Client: Which surface of the target does this minibinder cover?

Consultant: A mostly helical face of a Cytophagales transposase, with hydrophobic side chains bordered by charged ones. All structures and binding outcomes here are computed predictions, not measurements.

Client: Here is the target: MLSMLEYIKTILQKVSFDKNLFDKELAKAIKMLIPKEVKQLKRWCYVQFGKMYRAVLNRRFARVRFT

And the starting binder: SKEIQADIERHRKVLKRIKDLLDAVKKAYPRKKRKYKQKRGLIPEDDDNDEDYDPDLDLLTAEQVADQIYQVQKSYKDLSQIYKDYQAYLKMLQ

Folding the sequences together gives this model.
């Protein structure tokens, strides 16, 4: 049984071939997750997609406050 | 309990999001197929006024668009299975 965060990571991987789908799904994921999960997602996204989608990641995580 | 019910509701929202994503992926398929045909010279190029216009596809070669069509098909199949598995899991909880 996978956690909600693990399902979201899987979804992002499955749509990573299309920038618009990835961008939209990342925005939805940030809205759906609790702050602890968003911190974990951010770290994972920069590891996995930091070269490919750096501008998307920077933009979507810029509005997120962790404190 | 309230905690279990709140968790179930979060899972229902995820299921809805996967369904909406499946619909979005399904809509992307004909858009990419049309762009492939345009890049192959099989149909006329679109005007920039097309509401289905995707400027990222204009930057790709025909072969790269064909790869995206393959990835859309694969992604739809994989996400459909994820949706079914997640739906079955939620039914077991209820």
């Amino acid at each position: 049984m996978l956690s909600m965060l693990e399902y979201i990571k899987t979804i992002l991987q499955k749509v990573s071939f299309d920038k618009n789908l990835f961008d939209k799904e990342l925005a939805k994921a940030i809205k759906m997750l609790i702050p602890k999960e968003v911190k974990q997602l951010k770290r994972w996204c920069y590891v996995q997609f930091g070269k490919m989608y750096r501008a998307v990641l920077n933009r979507r995580f810029a509005r997120v406050r962790f404190t | 309990s309230k905690e279990i019910q709140a968790d179930i509701e979060r899972h229902r929202k995820v299921l809805k999001r996967i369904k909406d994503l499946l619909d979005a992926v399904k809509k992307a398929y004909p858009r990419k197929k049309r762009k492939y045909k345009q890049k192959r010279g099989l149909i006329p190029e679109d005007d920039d006024n097309d509401e289905d216009y995707d400027p990222d596809l204009d930057l790709l070669t025909a072969e790269q668009v064909a790869d995206q069509i393959y990835q859309v098909q694969k992604s739809y199949k994989d996400l459909s299975q994820i949706y079914k598995d997640y739906q079955a899991y939620l039914k077991m909880l209820q």

Each variant builds on the best so far, the parent sequence. Does V72K with I82V make the association less stable?

Consultant: Yes, it is predicted to be far less stable. Binder Val72 and Ile82 rest against target Phe17 and Tyr7, respectively, but the variant has no reliable placement. Adding charge beside one ring and trimming contact with the other could both hurt.

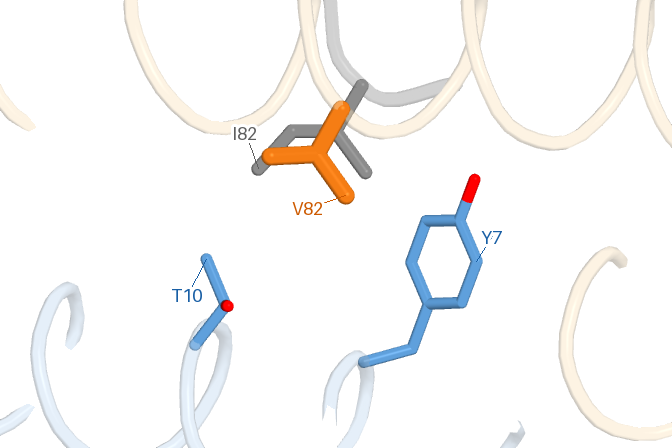
I82V near target Tyr7 and Thr10, with the old side chain gray, the new orange and target residues blue. Only one of the repeated predictions is pictured each time, with dashes for its possible hydrogen bonds; the text goes by what most predictions agree on, which may be fewer bonds.

Client: True or false: Q71K with I82N would cost some binding.

Consultant: True, a large loss is predicted. Binder Gln71 and Ile82 normally meet those same rings, and the variant's position is uncertain. Polar asparagine may cover target Tyr7 poorly, though either mutation could be responsible.

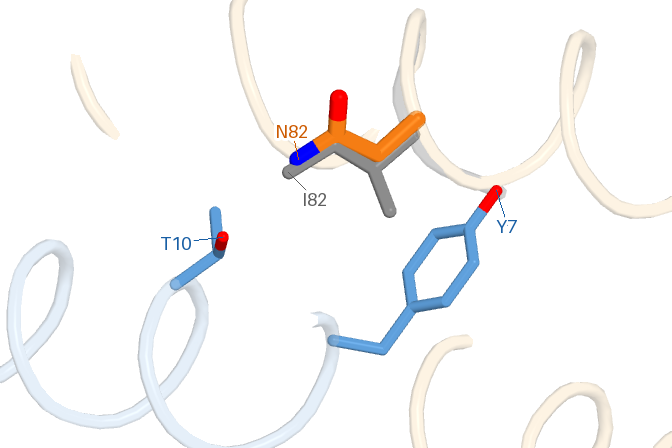
I82N beside target Tyr7 and Thr10.

Client: How do Q68H and Y86I together affect recognition?

Consultant: Predicted recognition suffers. Binder His68 touches target Phe17 but lacks glutamine's hydrogen bond to its backbone, while Ile86 keeps contact with target Tyr7. The missing bond is a plausible cause.

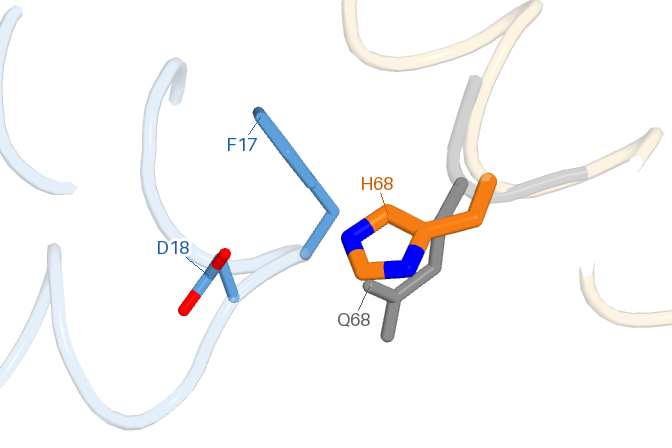
Q68H beside target Phe17 and Asp18.

Client: Assess whether R10M with A24D is likely to gain or lose affinity.

Consultant: It is predicted to gain, and becomes the parent sequence. Binder Met10 still meets target Met4 but gives up arginine's salt bridge to Glu37. Where binder Ala24 only grazes the target, Asp24 pairs with target Lys24, perhaps outweighing repulsion from nearby Glu25.

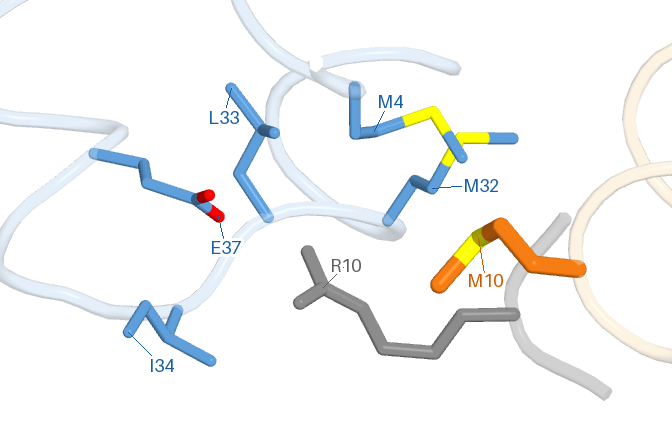
R10M with target Met4, Met32 and Glu37.

Client: Quick check on R17Q with L21F: gain, loss, or wash?

Consultant: A large predicted loss. Binder residue 17 keeps target Met32 but loses Lys28, while Phe21 meets the same partners as leucine: target Ile11, Val15 and Glu25. Glutamine's shorter reach or the ring's shape may fit poorly.

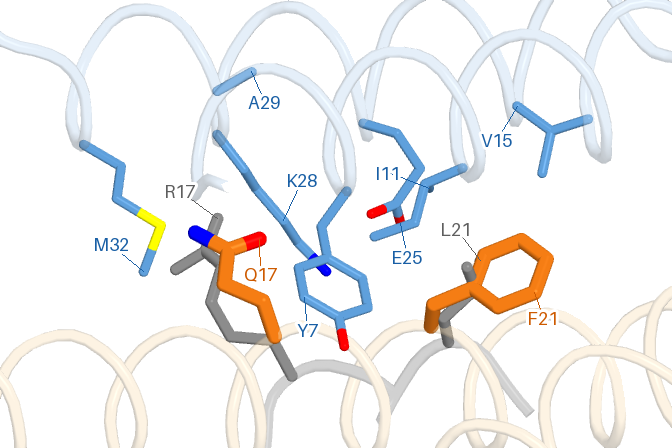
R17Q and L21F among target Ile11, Val15, Glu25, Lys28 and Met32.

Client: Does M10L with S75W destabilise the association?

Consultant: Yes, severely in the prediction, with no dependable binding arrangement. In the parent sequence, Met10 touches target Met4, and Ser75 hydrogen-bonds to the target's Lys14 backbone beside Phe17. Tryptophan may be too bulky for serine's spot.

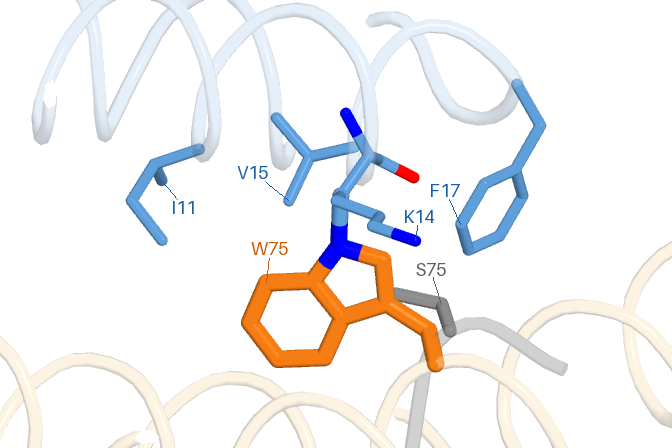
S75W near target Lys14, Val15 and Phe17.

Client: True or false: L21K with V25N would cost binding.

Consultant: True, predicted binding drops sharply, and the variant cannot be placed reliably. Binder Leu21 lies against target Ile11, Val15 and Glu25, while Val25 just brushes the target's own Leu21. Polar replacements probably suit this largely oily patch poorly.

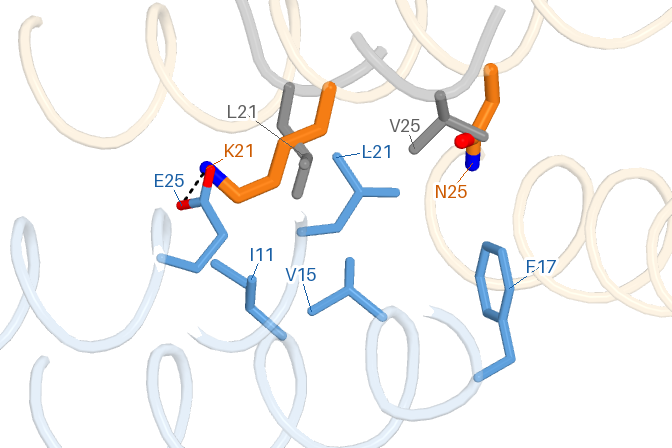
L21K and V25N near target Ile11, Val15, Leu21 and Glu25.

Client: Help me understand how V14Y, R17M and L21W affect recognition.

Consultant: Modelled recognition improves, and all three carry forward. Binder Tyr14 keeps valine's contacts with target Met4 and Tyr7 and adds a hydrogen bond to Met4's backbone. Binder Met17 trades target Lys28 for Met4 and Tyr7. Binder Trp21 leaves target Val15, reaches Tyr7 and Ile8, and hydrogen-bonds to Glu25. Together they may cover the hydrophobic face better.

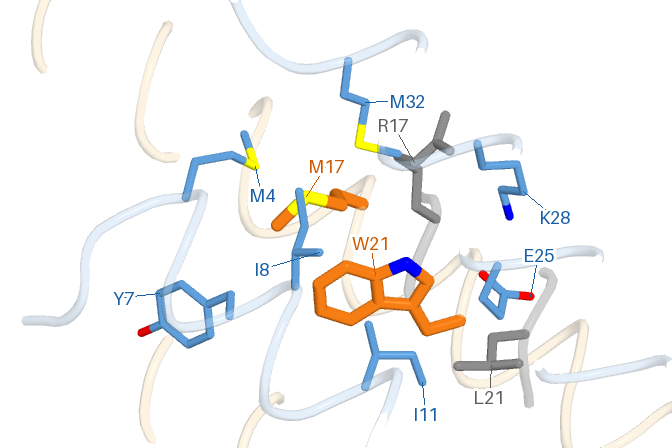
L21W and R17M against target Met4, Tyr7, Ile8 and Glu25.

Client: Is Q68R likely to gain or lose affinity?

Consultant: It is expected to lose affinity. In this parent sequence, Gln68 both nestles against target Phe17 and bonds to its backbone. Arginine keeps only the bond, suggesting a looser fit.

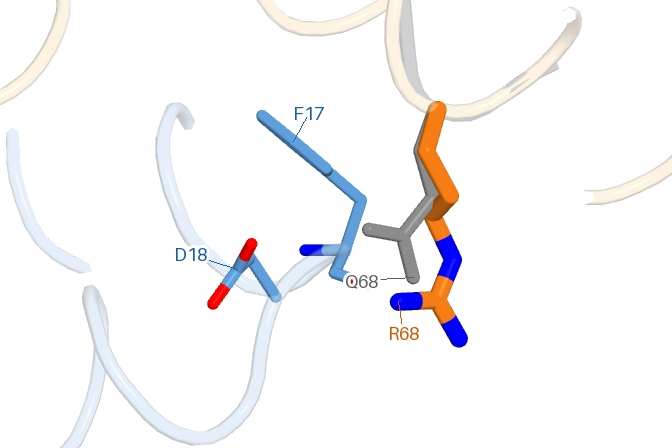
Q68R beside target Phe17 and Asp18.

Client: Y86I alone: gain, loss, or wash?

Consultant: A predicted gain, so it joins the parent sequence. Binder residue 86 keeps target Tyr7 and drops Met1, which hardly explains the improvement. A new salt bridge from binder Asp20 to target Lys28 may help, although Asp20 also approaches target Glu25.

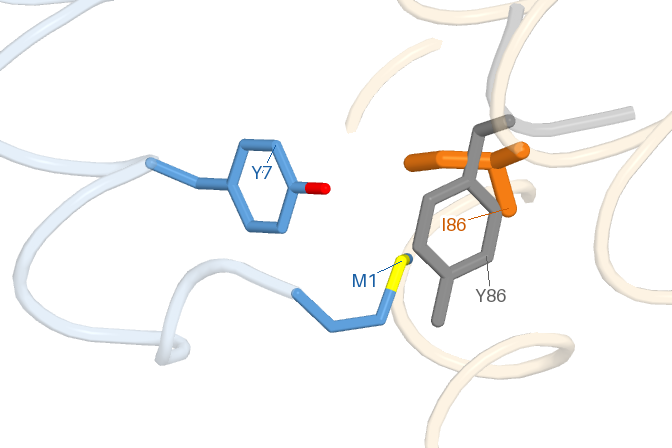
Y86I near target Met1 and Tyr7.

Client: Does Y14M make the association less stable?

Consultant: Yes, much less stable, as modelled. Binder Met14 still touches target Met4 and Tyr7 but lacks the backbone hydrogen bond. Binder Met17 also loses target Met4, and Trp21 loses target Tyr7 and Ile8, so methionine may unsettle its neighbours.

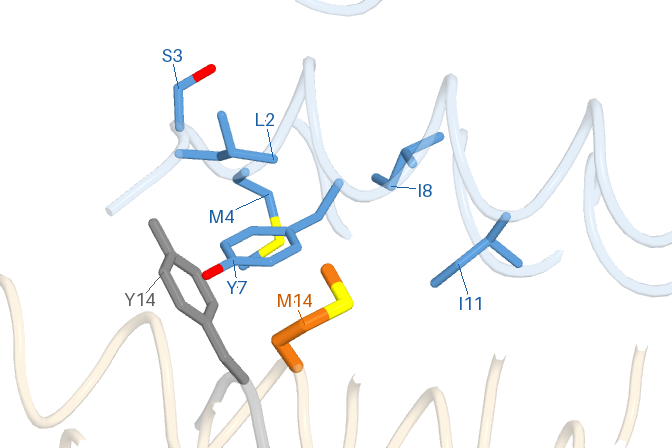
Y14M with target Met4, Tyr7 and Ile8.

Client: True or false: Q68Y with I82T would sacrifice binding.

Consultant: True, the computed loss is large, and the binder shifts. Its Tyr68 hydrogen-bonds to target Asp18 instead of the Phe17 backbone, while Thr82 loses isoleucine's hold on target Tyr7. Two anchors may be weakening together.

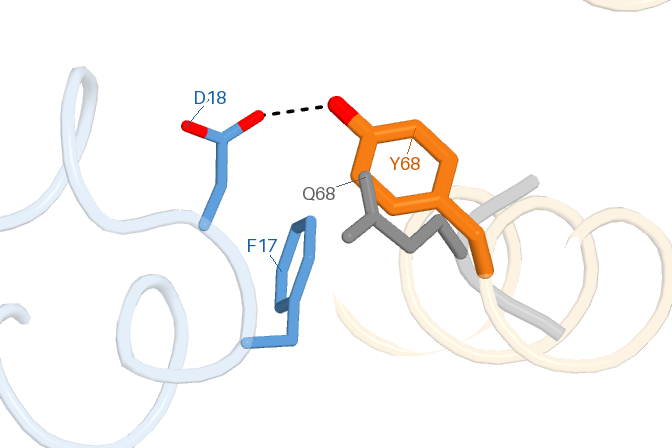
Q68Y beside target Phe17 and Asp18.

Client: What do H11E and Q68I do to recognition?

Consultant: Predicted recognition suffers badly, leaving the binder's placement unclear. Its His11 normally meets target Met1, and its Gln68 bonds to target Phe17's backbone. Isoleucine's side chain cannot make that bond, though the added charge may matter too.

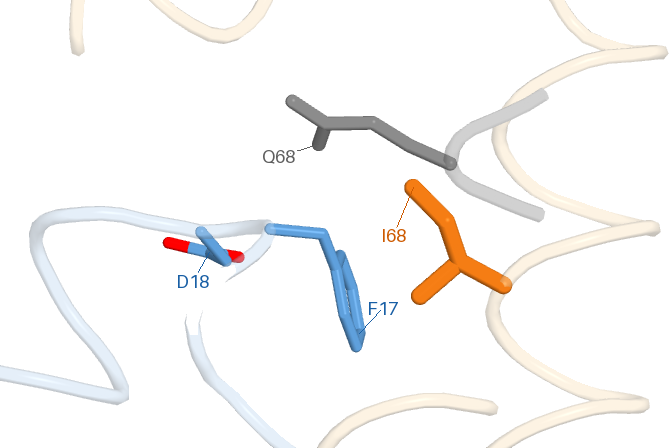
Q68I near target Phe17 and Asp18, with the variant overlaid on the earlier pose.

Client: Assess Q68R with Ile86 now in the binder: more affinity or less?

Consultant: Less is expected. Arginine again keeps the backbone bond to target Phe17 without glutamine's packing, and binder Asp56 loses its salt bridge to target Lys19.

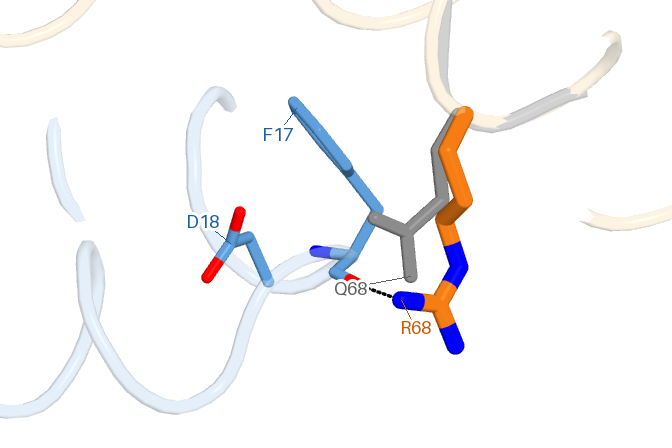
Q68R with target Phe17 and Asp18.

Client: Sanity check on Y14L with W21L: gain, loss, or wash?

Consultant: A computed gain, giving a new parent sequence. Binder Leu14 keeps target Met4 and Tyr7, while binder Leu21 sits against target Val15 and Glu25. Both aromatic residues' hydrogen bonds disappear, but binder Met17 now reaches target Ile11 and Glu25. How these three side chains fit together seems to matter more than those bonds.

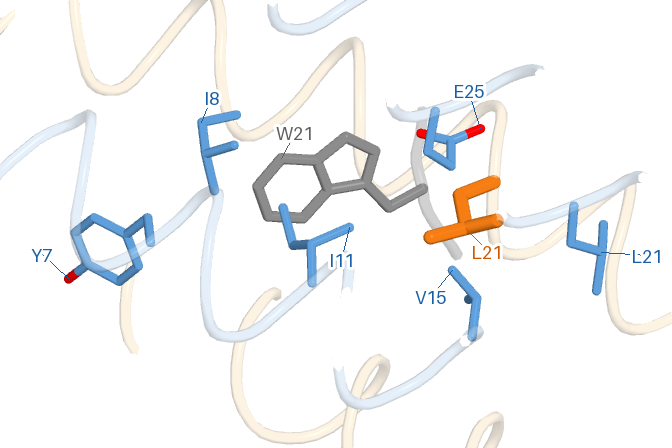
W21L among target Tyr7, Ile8, Ile11, Val15 and Glu25.

Client: Does L21H with I86F weaken the association?

Consultant: Yes, predicted stability falls steeply. Binder His21 swaps target Val15 for Ile11 and hydrogen-bonds to Glu25, while Phe86 retains target Tyr7. Binder Met17 loses target Glu25 and Lys28, and Ile18 loses target Ile11, so disturbed packing may outweigh the new bond.

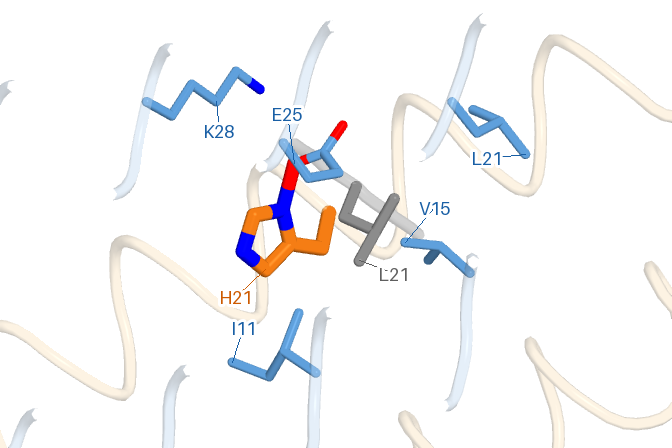
L21H near target Ile11, Val15 and Glu25.

Client: True or false: M10T, L21R and I86S together would cost binding.

Consultant: True, a loss is predicted. Binder residue 10 lets go of target Met4. Binder Arg21 leaves target Val15 and pairs with Glu25, but sits near positive Lys28. Binder Ser86 replaces packing against target Tyr7 with a hydrogen bond. The polar gains apparently fail to repay the hydrophobic losses.

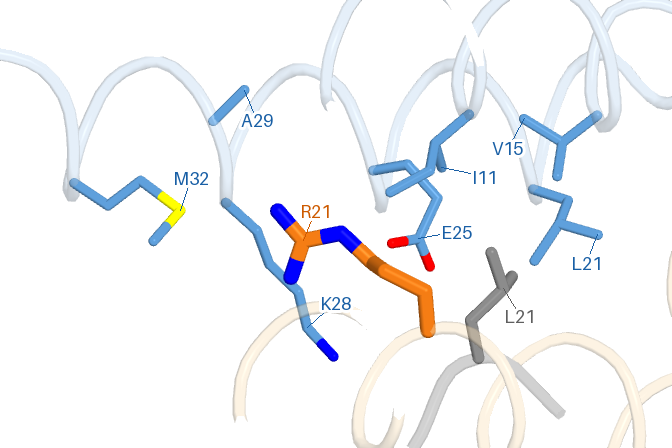
L21R with target Ile11, Glu25 and Lys28.

Client: How does recognition respond to D56Q, Q68V and L79I?

Consultant: It suffers greatly in the prediction, and the binder repositions. Its residue 56 loses the salt bridge to target Lys19, Val68 touches target Phe17 without the backbone bond, and residue 79 moves from target Lys14 to Tyr7. Any of these could contribute.

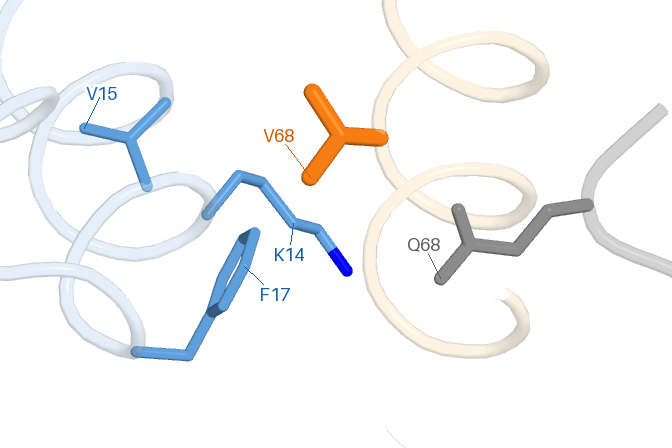
Q68V near target Lys14, Val15 and Phe17, with the old binder overlaid on the new pose.

Client: Which design ranks highest overall?

Consultant: The one carrying R10M, V14L, R17M, A24D and Y86I. Its modelled interface is confident, and it ranks far above the start: SKEIQADIEMHRKLLKMIKDLLDDVKKAYPRKKRKYKQKRGLIPEDDDNDEDYDPDLDLLTAEQVADQIYQVQKSYKDLSQIYKDIQAYLKMLQ

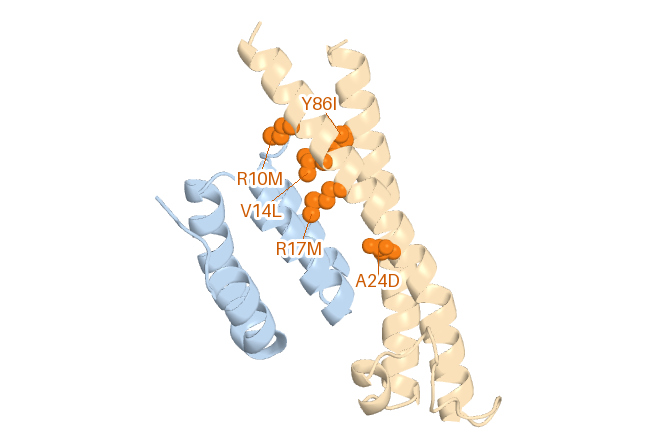
The final complex, with the target pale blue, the binder pale orange and side chains differing from the start as orange spheres.

Client: So what does this target want from a binder?

Consultant: The predictions favor a hydrophobic stripe on the binder's first helix: Met10, Leu14, Met17, Ile18 and Leu21, covering target Met4, Tyr7, Ile11 and Val15. On the third helix, they favor Ile82 and Ile86 against target Tyr7, Val72 against target Phe17, and Gln68 and small Ser75 bonding to the target's backbone. Around these, binder Asp24, Asp56 and Asp78 pair with target Lys24, Lys19 and Lys14.

They argue against replacing binder Gln68, or putting methionine at 14 alongside Trp21. Smaller or polar residues at 82, lysine, histidine or arginine at 21, charge at 72 and bulk at 75 also look best avoided, though that evidence comes only from combined mutations.